An antibody Fv against anti-sigma F factor

Anti-sigma F factor is a bacterial protein that holds the sporulation factor sigma F in check. The site considered here comprises several strands and two neighbouring loops.

The target sequence is: MNQVEIRFSALLSNEAFARTAIAAFCAQLNPSMEELVEIKTLVSEAVSNAIIHGYKMDGSRDVYVNANITNKMVEIVVQDYGVGIEDIELAMQPNFSSLKNKEHSGMGFTIMQTLADDLQIRSVYGLGTKVIIKKKLMPVELEEVM

The starting Fv has these heavy and light chains: VH: QVQLQESGPGLVKPSETLSLTCTVSGFSVSDYHQHWVRQAPGKGLEWLGVITDLGATAYNTPFTSRLTISVDTSKNQFSLKLSSVTAADTAVYYCARSEDQFFDHWGQGTLVTVSS VL: EIVLTQSPDFQSVTPKEKVTITCRASQSVFPMLHWYQQKPDQSPKLLIKHASTLESGIPSRFSGSGSGTDFTLTINSLEAEDAATYYCQQSDVDPWTFGQGTKLEIK

Modelled complex:
């Protein structure tokens, strides 16, 4: 099992760092460019949720990202200890963030559900949120053999 | 000075409801997360549950059907009710607070014995 | 549920000795691993928070280390008043859990 853990301040500038770092870690599996873009999108949405919704932009707080690789499965965990989510089932509904842009309207769970092979949200309102993303990566050479 | 103090009956009959109150001073009960932890005689510590500073509750799995934690901000208190008790619920019960995911202050503990 | 396994369960030690207590988690909980001391007939007392941060008012002979699944509490020069039971606790995953405890006796 190959693993990385990163911790960074809840500043929006660190979202770009986090998605780049995790994508570089996943690049070891020789994924397609489309898969790398999907990984970057998943990390960006989860980290943005931690910074904006979890911590309300309190840059003195920390976001934790863990990624591990087992065979061709990548698991990415984004953890915050911010306000959490009062009603996870409501927040997960496709039309929950039907207004405005993502920065001010929703948590992007619909996008994450679309891109991930499995998505779990664990939260207690007041104690924080853990986002668990699983994604299978297909080797490019396997794709061509067919 | 931050203090937490448990109060309630020390003896409860089987099948009845165990009810405890934690009175806090030196802070507002609504500004921190409030927990109940118990310790059976000669045994280790067991987390029962929390009521968060936002009013949400979370309970340890064995207790989800029997445990209620609530807060009374006007009295600066929070409480525990554990229904359908048995002898296995005999323990020292502690209230404790947390802000940053650890218990920084604990009450003195109160022994509750479940016996006929 | 995360299981925390402490080692040893019990240890009899001489004053001034260095004592090491370990806590192993069934999955990663870093940095949300904390250590408590409980003396007989007293409530638990926080020693170490976030794996390695010493709580205010705790003597510097106590230290914590570790990451991921493996954590250590160290007492560098044991004092007689350190006779107690020590617990690790994780708050990374609901439900929050404690280790089974490590009892230290002096002599």
């Amino acid at each position: 099992m190959n693993q990385v853990e990163i911790r960074f301040s809840a500043l929006l500038s660190n979202e770009a760092f986090a998605r780049t770092a995790i994508a570089a870690f996943c690049a070891q599996l020789n994924p397609s460019m489309e898969e790398l873009v999907e990984i970057k999108t998943l990390v960006s949405e989860a980290v943005s949720n931690a910074i904006i919704h979890g911590y309300k932009m309190d840059g003195s707080r920390d976001v934790y990202v863990n990624a591990n690789i087992t065979n061709k499965m990548v698991e990415i965990v984004v953890q915050d200890y911010g306000v959490g989510i009062e009603d996870i089932e409501l927040a997960m509904q496709p039309n929950f963030s039907s207004l405005k842009n993502k920065e001010h309207s929703g948590m992007g769970f619909t996008i994450m559900q679309t891109l991930a092979d499995d998505l779990q949200i664990r939260s207690v309102y007041g104690l924080g949120t853990k986002v668990i993303i699983k994604k299978k990566l297909m080797p490019v050479e396997l794709e061509e053999v067919m | 000075q931050v203090q937490l103090q448990e109060s309630g009956p020390g003896l409860v009959k089987p099948s009845e409801t165990l009810s405890l109150t934690c009175t806090v001073s030196g802070f507002s009960v609504s500004d921190y997360h409030q927990h109940w932890v118990r310790q059976a005689p000669g045994k280790g510590l067991e987390w029962l549950g929390v009521i968060t500073d936002l009013g949400a509750t979370a309970y340890n799995t064995p207790f989800t059907s029997r445990l209620t934690i609530s807060v009374d901000t006007s009295k600066n208190q929070f409480s525990l009710k554990l229904s359908s008790v048995t002898a296995a619920d005999t323990a020292v019960y502690y209230c404790a607070r947390s802000e940053d995911q650890f218990f920084d202050h604990w009450g003195q503990g109160t022994l509750v014995t479940v016996s006929s | 549920e995360i299981v925390l396994t402490q080692s040893p369960d019990f240890q009899s030690v001489t004053p001034k000795e260095k004592v090491t207590i370990t806590c192993r988690a069934s999955q990663s909980v870093f940095p949300m691993l904390h250590w408590y001391q409980q003396k007989p007939d007293q409530s638990p007392k926080l020693l170490i928070k976030h794996a390695s941060t010493l709580e205010s008012g705790i003597p510097s002979r106590f230290s914590g280390s570790g990451s991921g699944t493996d954590f250590t509490l160290t007492i560098n020069s044991l004092e007689a008043e350190d006779a107690a039971t020590y617990y690790c606790q994780q708050s990374d995953v609901d439900p929050w859990t404690f280790g089974q405890g490590t009892k230290l006796e002096i002599k």

Numbering runs sequentially along each chain. All structures and outcomes are model-based predictions, and none has been tested by experiment. Each mutant is made from, and compared with, the best design so far, called the incumbent.

The first mutant has asparagine in place of heavy Asp53, lysine in place of heavy Leu54 and threonine in place of light Ser52. The aspartate grazes target Gly126, the leucine rests on target Val83, Tyr125 and Gly126, and the serine makes no lasting contact. The predicted effect on binding is favorable, and all three are carried forward. The new residues repeat the old contacts. Elsewhere, heavy Asp100 gains a salt bridge with target Arg61 and light Asp92 a backbone hydrogen bond to target Lys130, while heavy Thr52 and light Trp96 lose some packing. The benefit may therefore be indirect.

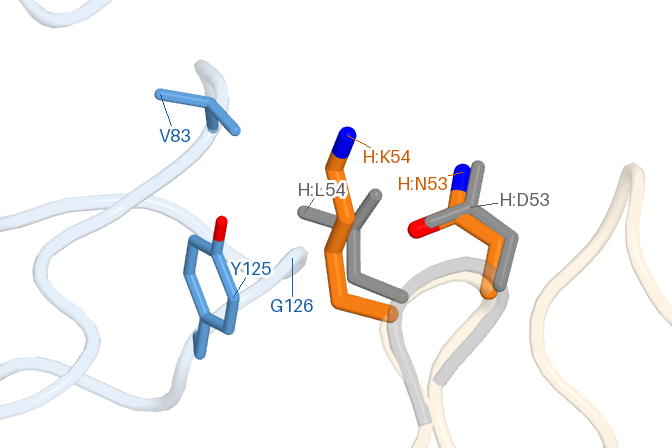
Lysine in place of heavy Leu54 and asparagine in place of heavy Asp53, with old side chains gray, new ones orange, and target Val83, Tyr125 and Gly126 blue. Only one of the repeated predictions is pictured each time, with dashes for its possible hydrogen bonds; some don't hold up in repeat predictions, and the text doesn't count them.

Next come isoleucine in place of heavy Lys54, which lies on target Val83, Tyr125 and Gly126, and tryptophan in place of light Met32, which lies against target Tyr64 and Tyr81. In predicted binding, the incumbent has a large advantage. The mutant cannot be placed reliably on the target, perhaps because a rigid indole does not fit where flexible methionine does.

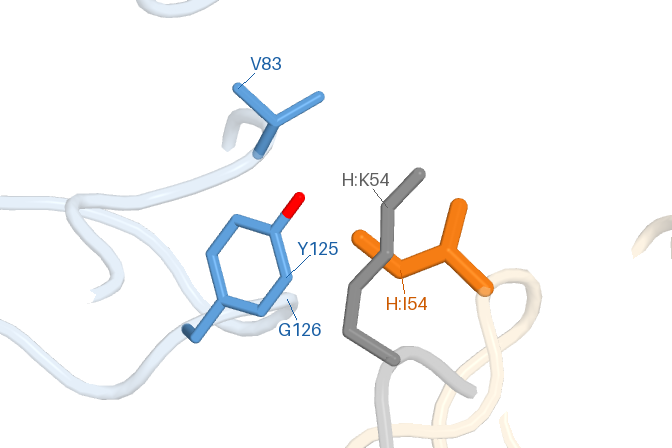
Isoleucine in place of heavy Lys54, with target Val83, Tyr125 and Gly126.

Another mutant has leucine in place of heavy His33 and glutamine in place of light Asp92. The histidine hydrogen-bonds to the backbone of target Gly126 and touches target Leu127, while the aspartate pairs with target Lys130. These mutations make predicted binding much weaker, and no dependable complex emerges. Leucine cannot form the hydrogen bond, nor glutamine the salt bridge, so either loss could be responsible.

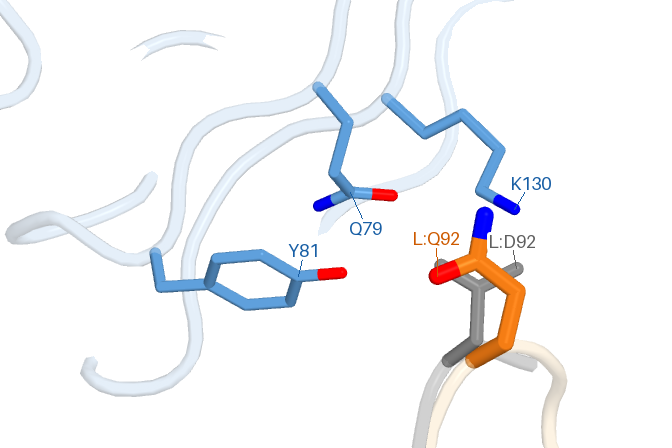
Glutamine in place of light Asp92, overlaid on the incumbent's pose, with target Gln79, Tyr81 and Lys130.

Alanine in place of heavy Asn53, which grazes target Gly126, is paired with phenylalanine in place of light Met32, the neighbour of target Tyr64 and Tyr81. The computed verdict is strongly unfavorable. The binding geometry is uncertain, but a ring may crowd the two tyrosines.

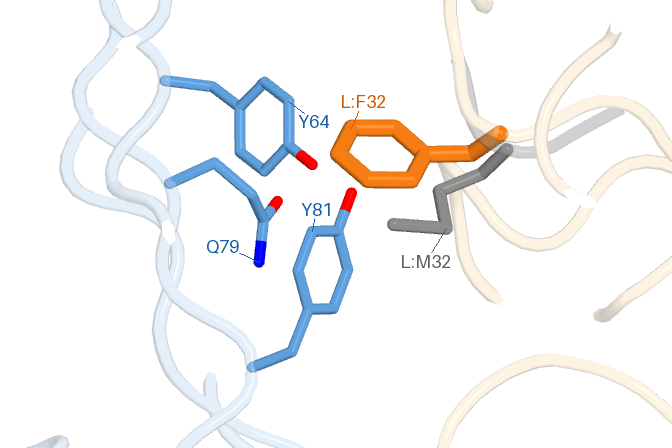
Phenylalanine in place of light Met32, overlaid on the incumbent's pose, with target Tyr64, Gln79 and Tyr81.

Tyrosine in place of light Met32 alters the same contact, this time with phenylalanine in place of light Asp94, which brushes target Val124. The prediction favors the incumbent by a wide margin and gives no settled pose. All three aromatic replacements of light Met32 have now fared badly, which suggests limited room, although each came with a second mutation.

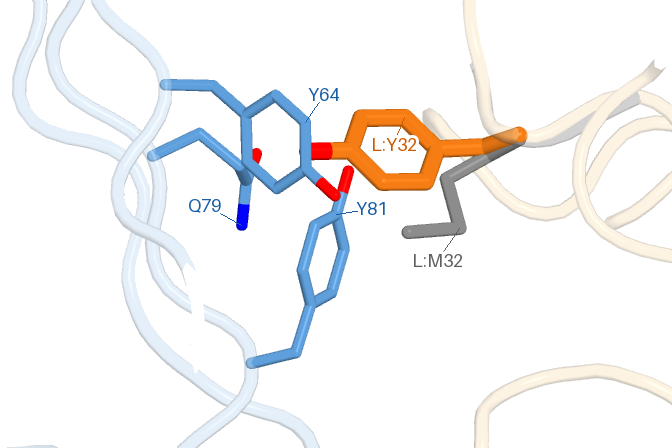
Tyrosine in place of light Met32, overlaid on the incumbent's pose, with target Tyr64, Gln79 and Tyr81.

The next mutant carries lysine in place of heavy Ala56, which sits against target Tyr125, and serine in place of light Phe30, which just reaches target Glu5. Modelled binding becomes far weaker, with no trustworthy pose. A long, charged side chain may be hard to accommodate where a methyl group meets the tyrosine.

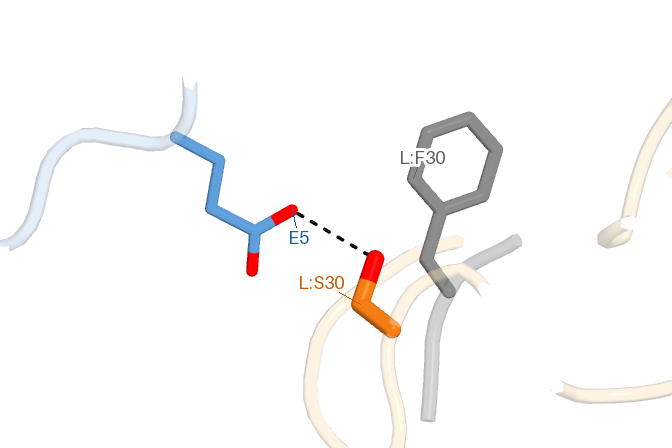
Serine in place of light Phe30, with target Glu5.

Tryptophan in place of heavy Gln101 comes with methionine in place of light Ser91. The glutamine touches target Tyr81 and hydrogen-bonds to the backbone of target Leu127, whereas the serine has no stable contact. The predicted effect is highly unfavorable. No reliable arrangement is found, possibly because two enlarged side chains overfill the centre of the interface.

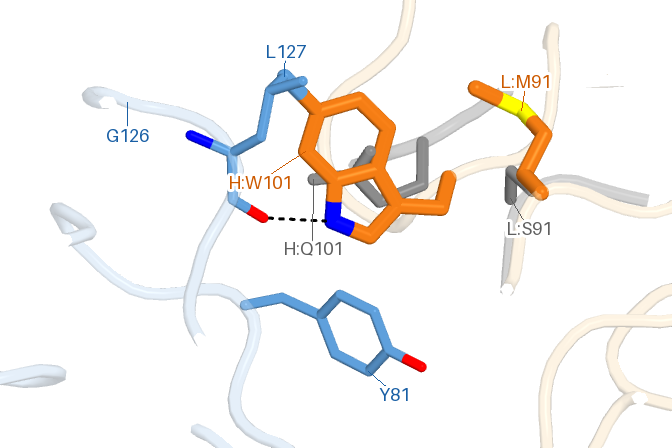
Tryptophan in place of heavy Gln101 and methionine in place of light Ser91, with target Tyr81, Gly126 and Leu127.

Phenylalanine in place of heavy His33 and valine in place of heavy Lys54 change two residues that meet the target loop at Gly126. The incumbent is far ahead in predicted binding, and the mutant's placement is unresolved. Phenylalanine keeps a ring but lacks histidine's hydrogen-bonding nitrogens, a plausible cause that cannot be separated from the valine.

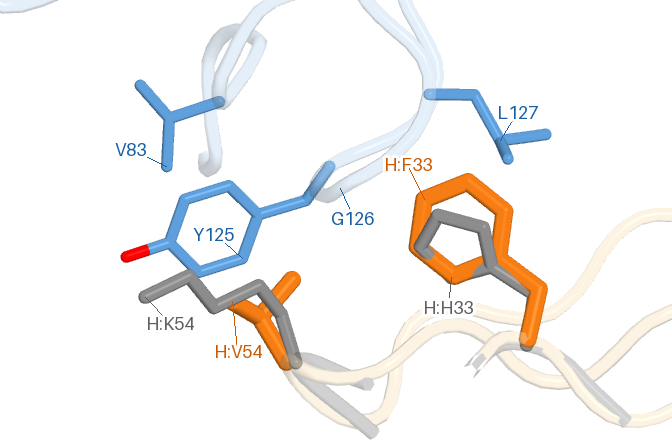
Phenylalanine in place of heavy His33 and valine in place of heavy Lys54, overlaid on the incumbent's pose, with target Val83, Tyr125, Gly126 and Leu127.

Asparagine in place of heavy Thr52, which hydrogen-bonds to the backbone of target Tyr125, is combined with isoleucine in place of light Asp92, the partner of target Lys130. Binding is expected to be much weaker, and the model finds no convincing complex. The salt bridge is again forfeited, and asparagine may not reproduce threonine's geometry.

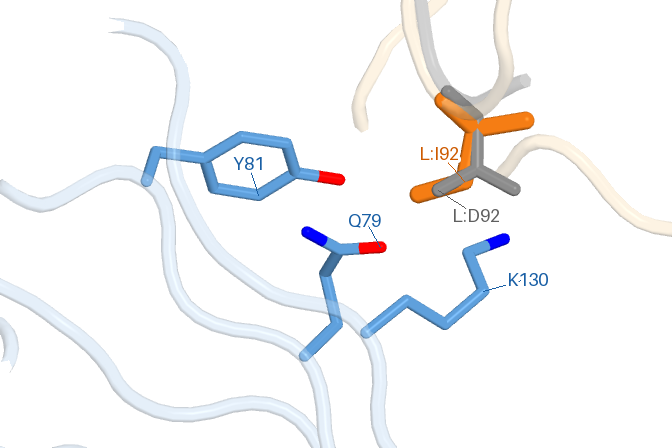
Isoleucine in place of light Asp92, overlaid on the incumbent's pose, with target Gln79, Tyr81 and Lys130.

The following mutant has serine in place of heavy Ala58, which touches target Val124, and lysine in place of light Phe30, which skims target Glu5. The prediction is favorable, and this becomes the incumbent. Serine keeps the valine contact, and lysine lies along target Tyr64 and Gln79. That packing may outweigh the nearby like charge of target Lys130 and the loss of the backbone hydrogen bonds involving heavy Gln101 and light Asp92.

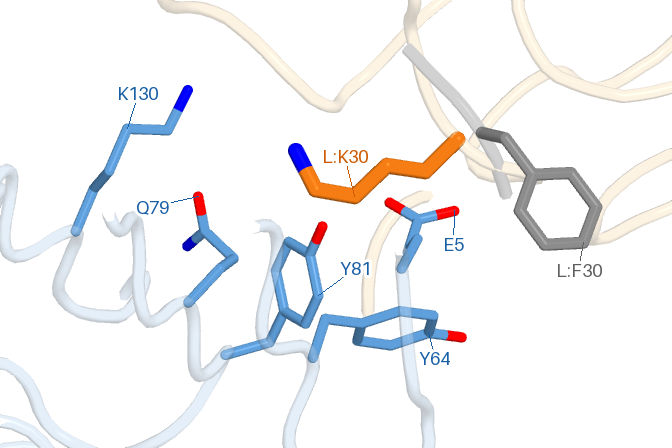
Lysine in place of light Phe30, with target Glu5, Tyr64, Gln79, Tyr81 and Lys130.

Aspartate in place of heavy Thr52, which contacts target Tyr125 and Leu127, accompanies leucine in place of heavy Asp100, which pairs with target Arg61. The computed advantage lies heavily with the incumbent, and the mutant has no well-defined pose. Burying a charge against the target loop could be costly, as could removing the salt bridge.

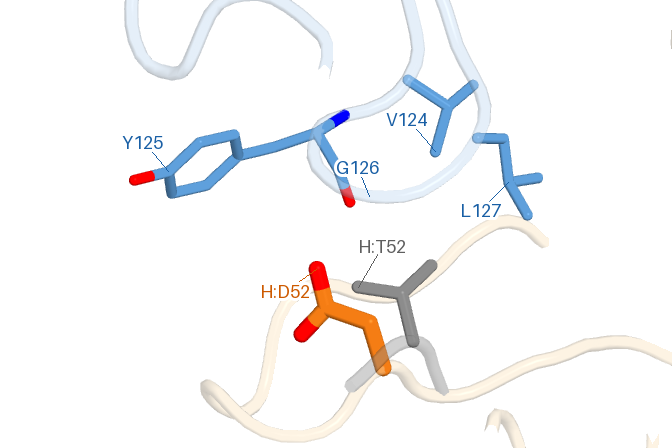
Aspartate in place of heavy Thr52, overlaid on the incumbent's pose, with target Val124, Tyr125, Gly126 and Leu127.

A triple mutant has asparagine in place of heavy His33 and leucine in place of heavy Asn53, both beside target Gly126, and phenylalanine in place of light Lys30, which lies on target Tyr64 and Gln79. Together they weaken predicted binding. Asparagine preserves the backbone hydrogen bond and leucine settles against target Gly126, but phenylalanine finds no steady partner. The lost light-chain packing may explain the decline.

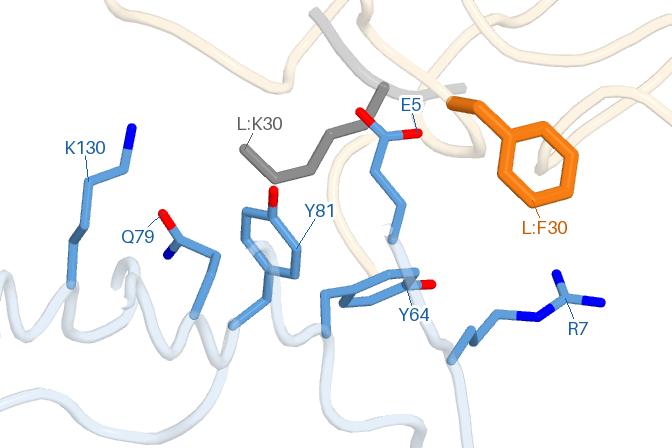
Phenylalanine in place of light Lys30, with target Glu5, Arg7, Tyr64, Gln79, Tyr81 and Lys130.

Phenylalanine in place of light Lys30 is next combined with aspartate in place of light Pro31; both old residues touch target Tyr64. The predicted effect is strongly favorable, and both mutations are kept. Aspartate forms a salt bridge with target Arg7 and a hydrogen bond to target Tyr64. Phenylalanine now spreads over target Glu5, Tyr64, Val65, Asn66 and Gln79, and light Ser28 hydrogen-bonds to target Glu5. Because the same ring made little contact when proline followed it, the new polar anchor, or a backbone freed of proline, probably helps seat the loop on the strands.

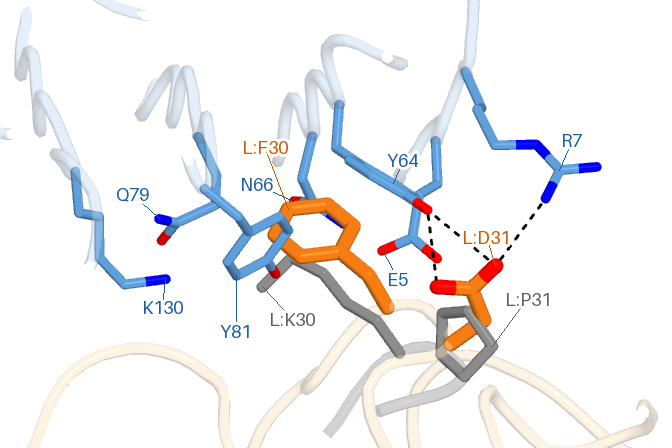
Phenylalanine in place of light Lys30 and aspartate in place of light Pro31, with target Glu5, Arg7, Tyr64, Asn66, Gln79, Tyr81 and Lys130.

Three heavy-chain mutations follow: serine in place of Asp31, which has no steady contact, leucine in place of Lys54, on target Val83, Tyr125 and Gly126, and arginine in place of Gln101, on target Tyr81. Predicted binding is roughly tied, so the incumbent stays. Arginine adds packing and a hydrogen bond to the backbone of target Leu127, which light Trp96 also touches, while leucine loses target Val83. These changes may offset one another or simply matter little.

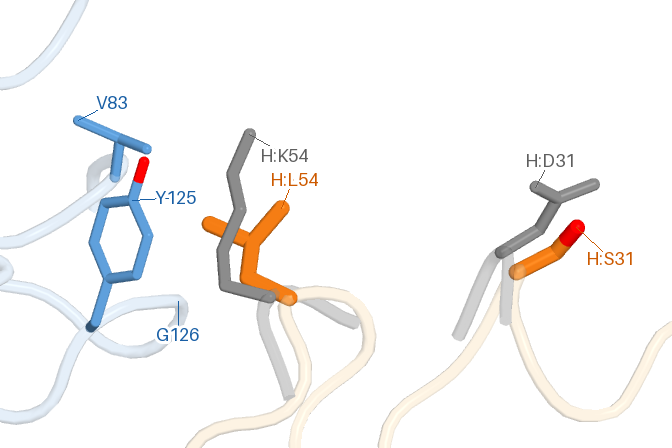
Leucine in place of heavy Lys54 and serine in place of heavy Asp31, with target Val83, Tyr125 and Gly126.

Another mutant puts tryptophan in place of heavy His33, proline in place of light Asp31 and phenylalanine in place of light Asp94. The old residues engage target Gly126 and Leu127, Arg7 and Tyr64, and Val124, respectively. Modelled binding is far weaker, without a credible pose. Proline cannot keep the salt bridge to target Arg7, and either large ring may add crowding.

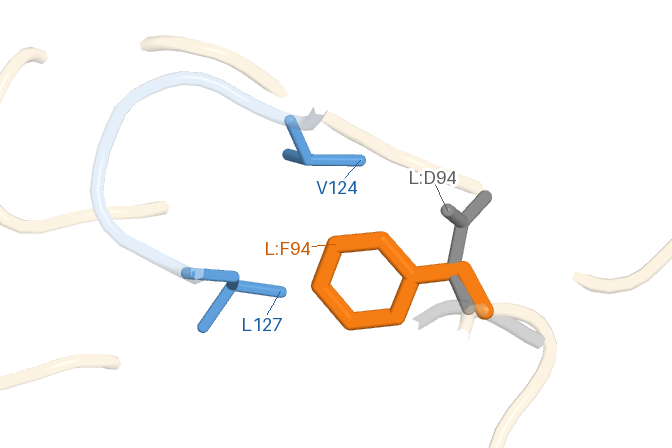
Phenylalanine in place of light Asp94, overlaid on the incumbent's pose, with target Val124 and Leu127.

Glutamate in place of heavy Lys54, on target Val83, Tyr125 and Gly126, is paired with tyrosine in place of light Phe30, on the patch around target Tyr64. The computed effect is very unfavorable. Glutamate loses touch with target Gly126 and tyrosine with target Val65, small changes that hardly explain so large a decline. The reversed charge or a partly buried hydroxyl may contribute.

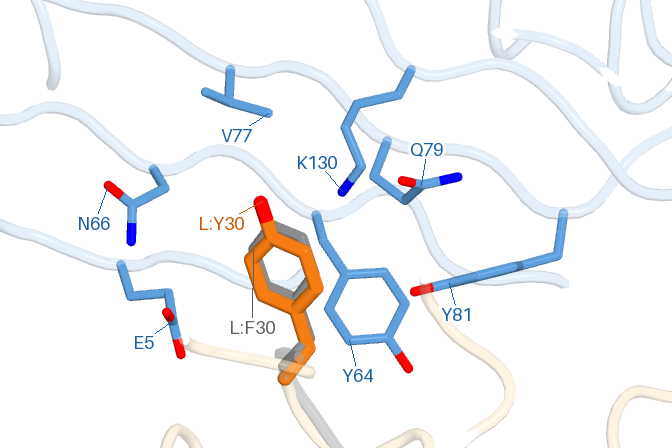
Tyrosine in place of light Phe30, with target Glu5, Tyr64, Asn66, Val77, Gln79, Tyr81 and Lys130.

Serine in place of heavy Asp31 and leucine in place of heavy Lys54 return, now with asparagine in place of heavy His33. The aspartate has no regular partner, while the lysine and histidine both meet target Gly126. Neither design has a clear advantage in predicted binding, and the incumbent is retained. Leucine keeps the lysine's contacts, and asparagine loses the histidine's packing but keeps its hydrogen bond, as heavy Thr52 gains contact with target Gly126. This suggests that the bond matters more than the ring.

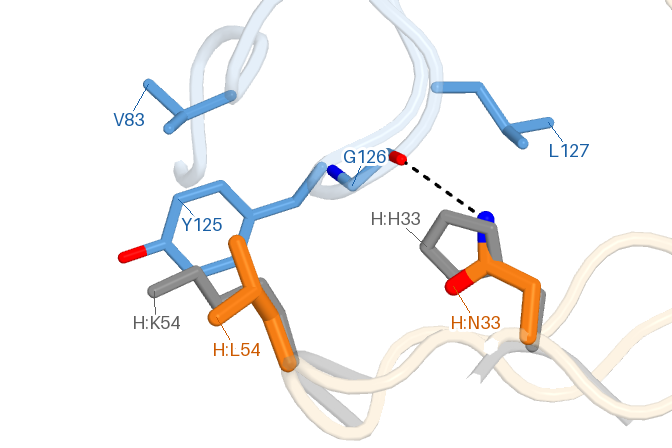
Leucine in place of heavy Lys54 and asparagine in place of heavy His33, with target Val83, Tyr125, Gly126 and Leu127.

The best design overall differs from the start by heavy Asn53, Lys54 and Ser58 and light Asp31 and Thr52. It is predicted to bind far better, and its interface is modelled with confidence.

Its sequence is: VH: QVQLQESGPGLVKPSETLSLTCTVSGFSVSDYHQHWVRQAPGKGLEWLGVITNKGATSYNTPFTSRLTISVDTSKNQFSLKLSSVTAADTAVYYCARSEDQFFDHWGQGTLVTVSS VL: EIVLTQSPDFQSVTPKEKVTITCRASQSVFDMLHWYQQKPDQSPKLLIKHATTLESGIPSRFSGSGSGTDFTLTINSLEAEDAATYYCQQSDVDPWTFGQGTKLEIK

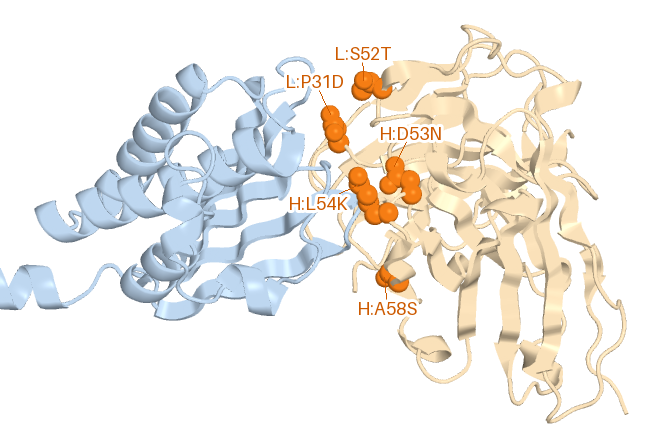
The whole final complex, with the target pale blue, the binder pale orange and side chains that differ from the start as orange spheres.

On the target's strands, the predictions favor light Phe30 together with an acidic light Asp31, which engages target Arg7 and Tyr64. They also favor a flexible light Met32 against target Tyr64 and Tyr81, and a carboxylate at light position 92 for target Tyr81 and Lys130. At the target's Tyr125 and Gly126 loop, they favor neutral side chains that hydrogen-bond to the backbone: threonine at heavy position 52, and histidine or asparagine at heavy position 33. Small residues appear to suit heavy positions 56 and 58, while heavy position 54 accepts lysine or leucine and heavy position 101 glutamine or arginine.

The changes to avoid are aromatic residues at light positions 32 and 94, hydrophobic replacements of heavy His33, added bulk at heavy position 56, loss of light Asp31 or Asp92, and heavy Glu54 combined with light Tyr30. Since every mutant carries several mutations, each single-position preference remains an inference.